Engineer: The target is a HemN C-terminal domain-containing protein from a Candidatus Saccharibacteria bacterium: MADKEVLTREQEMIEAIYLGLRMTPGIDLIWFQQKFGINFIETYKDVITDLEKRNYIITDASRTALTRQGRAFLDGITSMLVVQDFSEAQWKR

The starting design is a 90-residue minibinder: MSAAEELQALIDDATAAIDRFGASGSLKDFKAANKIAEKAVRRSFDFPDATPEIAALKNTIPLLYIKLMRMRIRQRHPEDFSNGKYWDDQ

Folding the sequences together gives this model.
Amino acid sequence: MADKEVLTREQEMIEAIYLGLRMTPGIDLIWFQQKFGINFIETYKDVITDLEKRNYIITDASRTALTRQGRAFLDGITSMLVVQDFSEAQWKR
Amino acid sequence: MSAAEELQALIDDATAAIDRFGASGSLKDFKAANKIAEKAVRRSFDFPDATPEIAALKNTIPLLYIKLMRMRIRQRHPEDFSNGKYWDDQ
């Protein structure tokens, strides 16, 4: 069987977030804006604030990356970002 | 049905669909599992965090969704999980 499905925009974003957080430099936010037309920091502001308070991520204008402490929670951190989009009803449109 | 029973049913349905995709690897089973897991996530928002049990059940659902997505990502990008490029490539 051919797996020739074109990814939805939402699937592309989830993939970019998950794989980006697996990299030491983190998600390239400039590339993310160019690719998806989304301001990552503004879109995920509340989740980012909470994760930074917990010292699980570091975010600046160019990247969001896991700290060493945050690496243990990769799936959980990804889920918080992704399900916020479900709550905001943005990622389904 | 109580909130806990409904949340557990959502978990069970998503888990079963994810397991079918894991066994078959097919795009059809992925699409079915994705639909069920997305529905579970959206439905879970209707339940307030009334007890620690409810909160724990609600927290399981997003993790199942990410597990499904990770399985699909691994299928699409096997090299990203085996080549030492990433901090968690162990």

Where do they meet?

Analyst: Binder helix 3 lies across target Ile14, Tyr18, Leu19 and Val82, with salt bridges to target Glu15 and Asp75. Helix 2 meets target Phe86, and the binder's tail covers target Arg22 and Met23. All structures and outcomes here are computed predictions, not measurements.

Engineer: Is binding worse or better with F81Y?

Analyst: Neither; it is predicted to be about unchanged. Either ring rests against target Arg22, and the hydroxyl adds no contact. The starting design remains the incumbent, the best so far, on which each step builds.

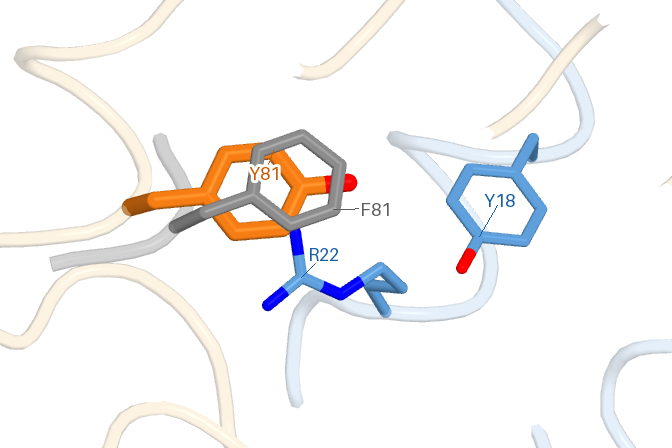
F81Y beside target Tyr18 and Arg22, with the old side chain gray, the new one orange and target residues blue. Dashes in these pictures mark polar contacts in a single prediction; the text goes by what most predictions agree on, which may be fewer bonds.

Engineer: Which direction does binding move with E38N?

Analyst: Nowhere; modelled binding stays flat. In helix 2, asparagine keeps glutamate's contact with target Phe86 and adds a hydrogen bond to target Glu10, without evident benefit. The incumbent stands.

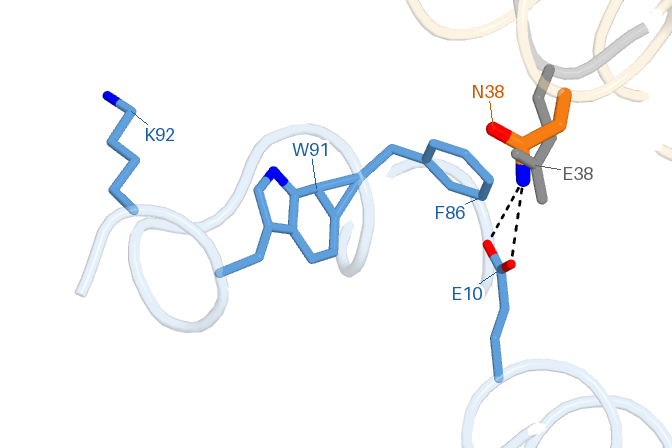
E38N with target Glu10, Phe86, Trp91 and Lys92.

Engineer: Predict how M69P shifts affinity.

Analyst: Downward; predicted affinity drops. Both residues touch target Ile14, and binder Pro62 even gains target Ser79, so the contacts don't explain the loss. Proline lacks a backbone amide hydrogen and probably strains helix 3. Methionine stays.

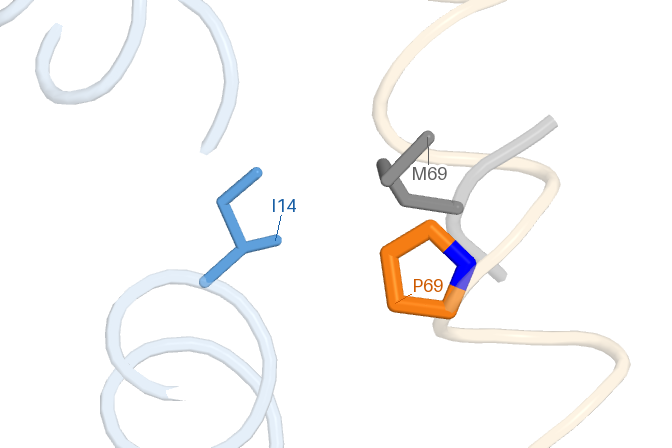
M69P beside target Ile14.

Engineer: Is binding worse or better with R76Q?

Analyst: Far worse, in the prediction. Arginine, at the end of helix 3, lies against target Leu7 and forms a salt bridge with target Glu15. With neutral glutamine the binder cannot be placed reliably, which suggests that the charge pair is an anchor. Arginine stays.

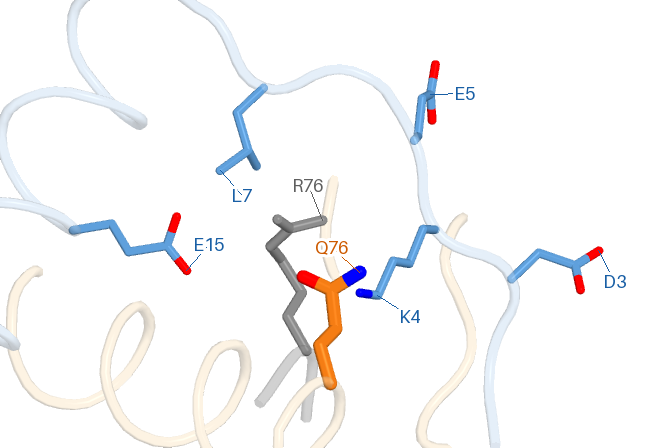
R76Q with target Asp3, Lys4, Glu5, Leu7 and Glu15.

Engineer: Which way does binding move with L63G?

Analyst: Downward, as modelled. Leucine only grazes target Asp75, Gly76 and Ser79, and glycine holds no lasting contact. Its flexibility may also loosen helix 3, and the replacement is dropped.

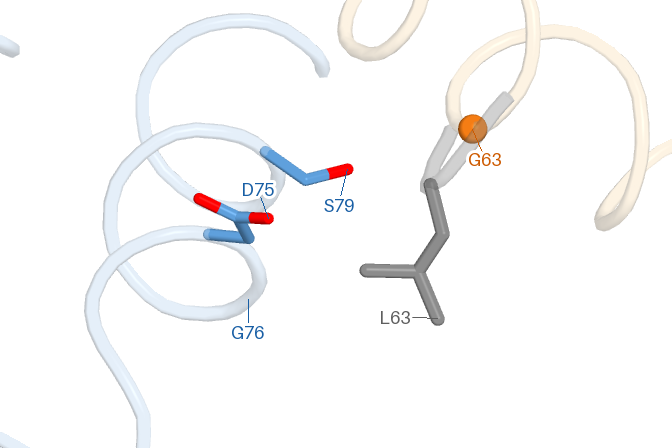
L63G near target Asp75, Gly76 and Ser79.

Engineer: Predict the direction for D80Y.

Analyst: Upward; affinity is expected to rise. Aspartate in helix 4 hardly reaches target Leu19 and Arg22. Tyrosine settles against target Leu19 and Met23, with a backbone hydrogen bond to Arg22. A ring plausibly suits that greasy patch better than a carboxylate. This design becomes the incumbent.

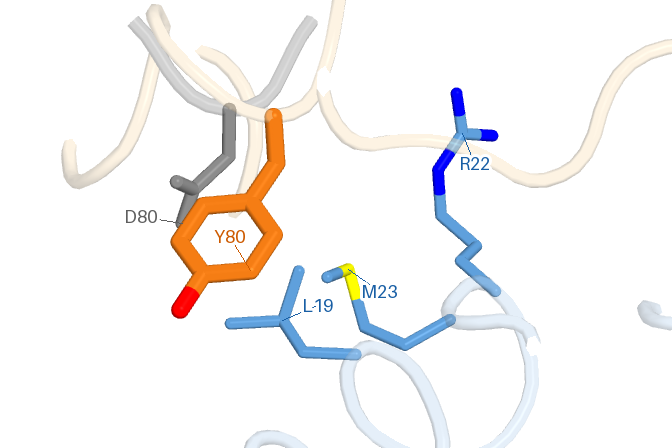
D80Y with target Leu19, Arg22 and Met23.

Engineer: Is binding worse or better with R76N?

Analyst: Worse, by prediction. Short, neutral asparagine only brushes target Leu7 and Glu15. Binder Arg72 also trades its salt bridge with target Glu5 for a hydrogen bond to the backbone of target Asp3. As with glutamine, lost reach and charge probably matter, so arginine remains.

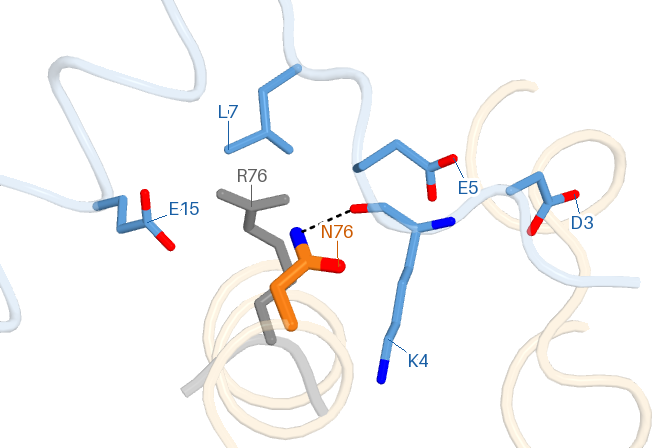
R76N with target Asp3, Lys4, Glu5, Leu7 and Glu15.

Engineer: Which direction does binding move with I66P?

Analyst: Steeply downward, as computed. Isoleucine nestles among target Asp75, Thr78, Ser79 and Val82, whereas proline yields no trustworthy bound arrangement. It likely both removes central packing and distorts helix 3. Isoleucine is kept.

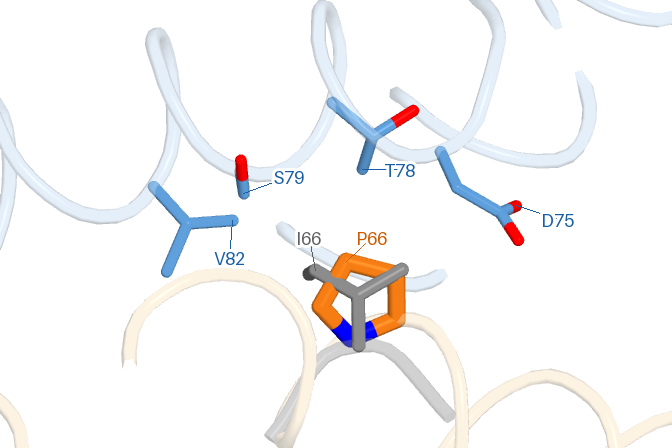
I66P among target Asp75, Thr78, Ser79 and Val82.

Engineer: Predict how L63V shifts affinity.

Analyst: Downward; predicted affinity falls. Of leucine's faint contacts, valine keeps only target Ser79, and binder Glu38 loses target Phe86. Valine and glycine both favor helices less than leucine does, which could explain both steps. Leucine stays.

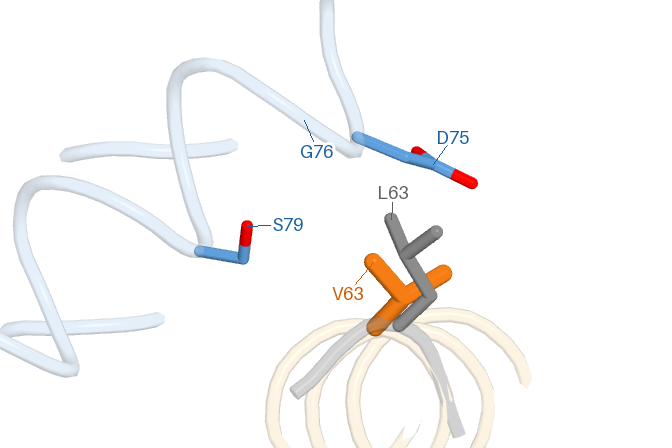
L63V near target Asp75, Gly76 and Ser79.

Engineer: Is binding worse or better with Y80H?

Analyst: Neither; the prediction is about level. Histidine keeps target Leu19 and the backbone hydrogen bond to target Arg22 but gives up Met23, so that contact seems dispensable. Tyrosine carries forward.

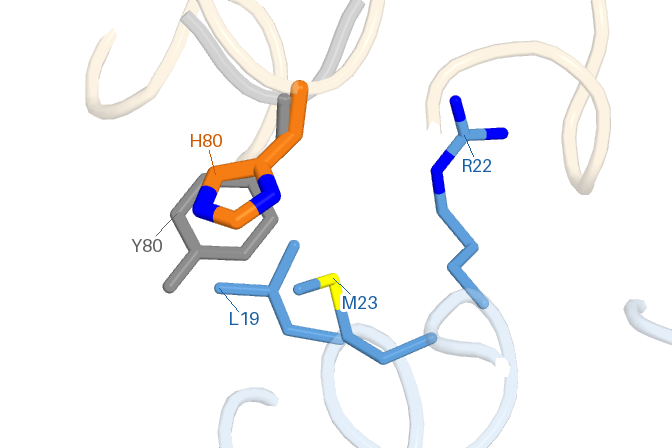
Y80H with target Leu19, Arg22 and Met23.

Engineer: Where does binding move with P62A?

Analyst: Nowhere much, as modelled. Proline, early in helix 3, sits against target Val83, while alanine merely skims target Ser79 and Val83. That packing apparently contributes little, and the incumbent holds.

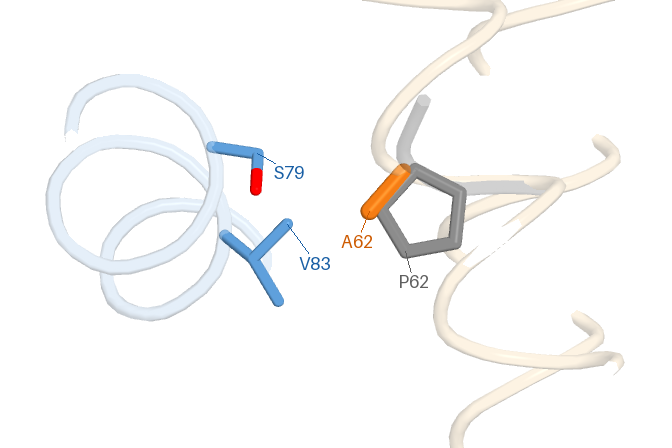
P62A beside target Ser79 and Val83.

Engineer: Predict the direction for P62N.

Analyst: Neither direction; expected affinity is about unchanged. Asparagine keeps the contact with target Val83. Binder Tyr80 loses its backbone hydrogen bond to target Arg22, and binder Trp87 loses target Met23, at no evident cost. Proline remains.

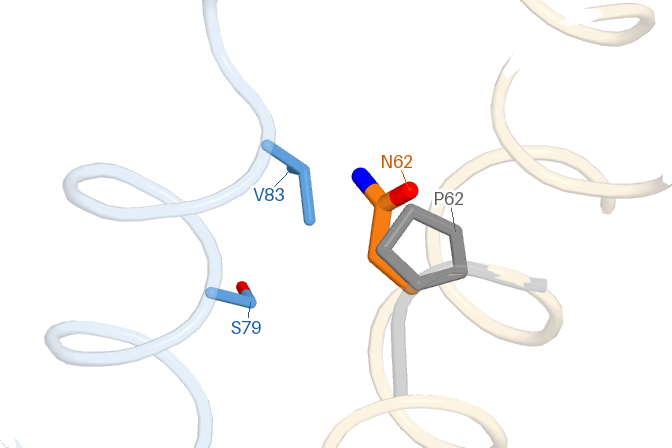
P62N beside target Ser79 and Val83.

Engineer: Is binding worse or better with Y65P?

Analyst: Predicted binding is far worse. Tyrosine spans target Ile14, Val82 and Phe86; proline retains only Phe86. Binder Arg76 loses target Leu7 and Glu15, and binder His77 loses its hydrogen bond to that glutamate. Binder Phe30 picks up target Leu7 and Gln11, and binder Asn34 bonds to Gln11, without making up the loss. The missing ring and a distorted helix 3 probably share the blame. Tyrosine stays.

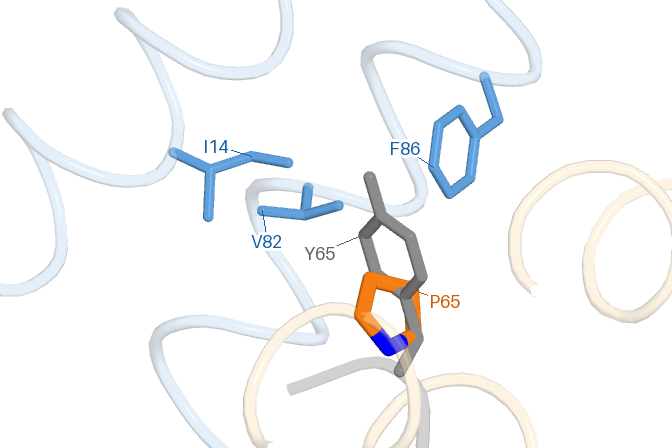
Y65P with target Ile14, Val82 and Phe86.

Engineer: Which direction does binding move with R42Q?

Analyst: It stays flat in the prediction. Arginine in helix 2 grazes target Phe86 and Gln90, and glutamine sits more firmly against Phe86. This peripheral contact seems to matter little, and the incumbent stands.

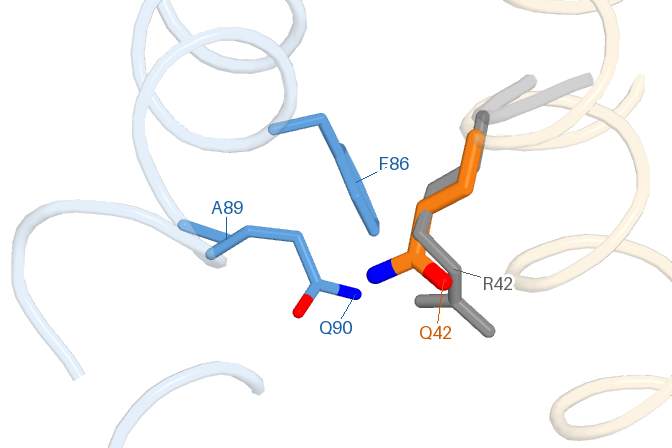
R42Q near target Phe86, Ala89 and Gln90.

Engineer: Predict how R70M shifts affinity.

Analyst: Upward; predicted affinity rises greatly. Arginine in helix 3 touches target Tyr18 and forms a salt bridge with target Asp75. Methionine gives up the bridge and fits against target Tyr18, Asp75 and Thr78. This spot may prefer a nonpolar chain to a charge that is costly to bury.

Helix 2's contacts change too. Binder Glu38 and Val41 gain target Trp91, and binder Arg42 hydrogen-bonds to its backbone. Meanwhile binder Glu38 and Phe45 lose target Phe86, and Phe45 also loses target Val83. How much this rearrangement contributes is unclear. The design becomes the incumbent.

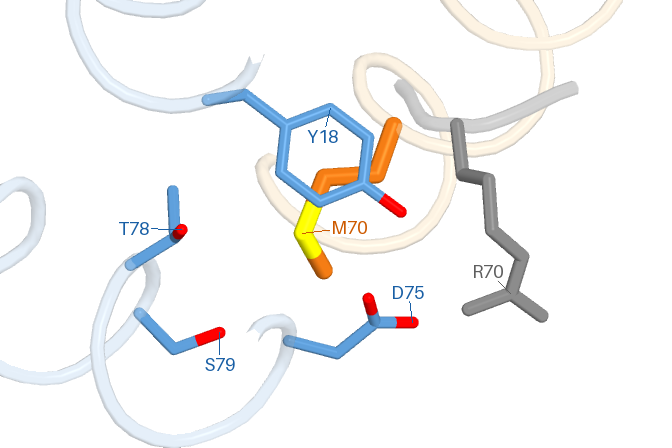
R70M with target Tyr18, Asp75, Thr78 and Ser79.

Engineer: Is binding worse or better with H77S?

Analyst: Far worse, as computed. Histidine, in the loop after helix 3, hydrogen-bonds to target Glu15 and leans on target Leu19. Serine, probably too short, sustains neither contact. The binder shifts: its Glu38, Val41 and Arg42 lose target Trp91, its Phe45 regains target Val83 and Phe86, and its Ile66 picks up target Thr78. Histidine is kept.

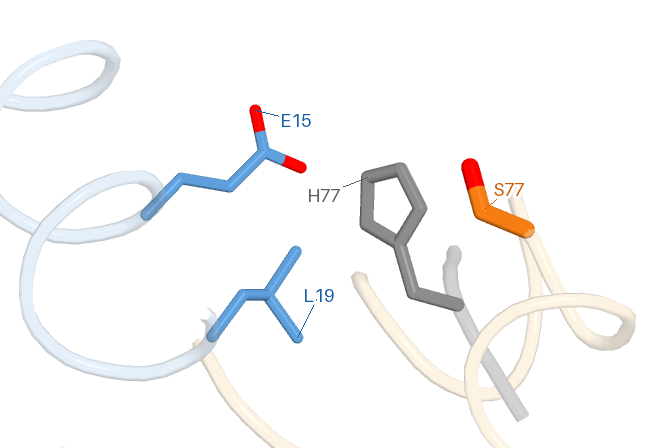
H77S beside target Glu15 and Leu19.

Engineer: Which design comes out best overall?

Analyst: The one carrying D80Y and R70M, predicted to bind far better than the start, with a confidently modelled interface: MSAAEELQALIDDATAAIDRFGASGSLKDFKAANKIAEKAVRRSFDFPDATPEIAALKNTIPLLYIKLMMMRIRQRHPEYFSNGKYWDDQ

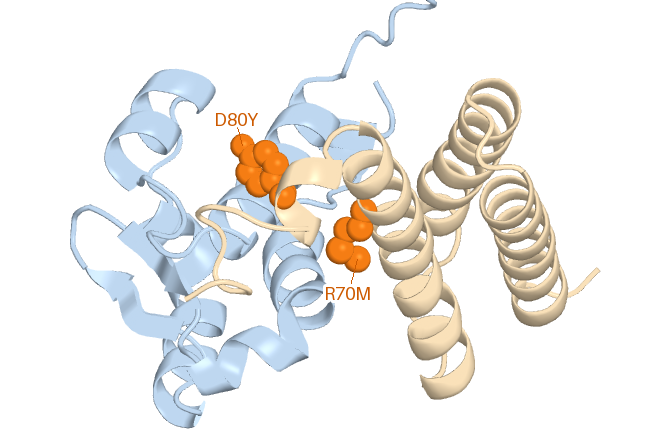
The whole final complex, with the target pale blue, the binder pale orange and the side chains from D80Y and R70M as orange spheres.

Engineer: What does this target want from a binder?

Analyst: The predictions favor an intact helix 3 with a largely nonpolar face. Binder Tyr65 and Met69 cover target Ile14, binder Ile66 meets target Val82, and methionine at binder position 70 suits target Tyr18 and Thr78. The evidence at 65, 66 and 69 comes only from proline, so it cannot separate side-chain packing from backbone damage.

Around target Glu15, they favor a long cation at binder position 76 and a hydrogen-bonding ring at 77. Binder position 80 does well with a ring over target Leu19, either tyrosine or histidine. Binder Ile73 and Trp87 also make broad contacts, though no step tests them.

Binder positions 38, 42, 62 and 81 tolerate the replacements tried. The predictions argue against proline at 65, 66 or 69, glycine or valine at 63, and shorter neutral side chains at 76 or 77. Each salt bridge needs its own judgment: the modelled binder suffers without Arg76 but improves when Arg70 gives way to methionine.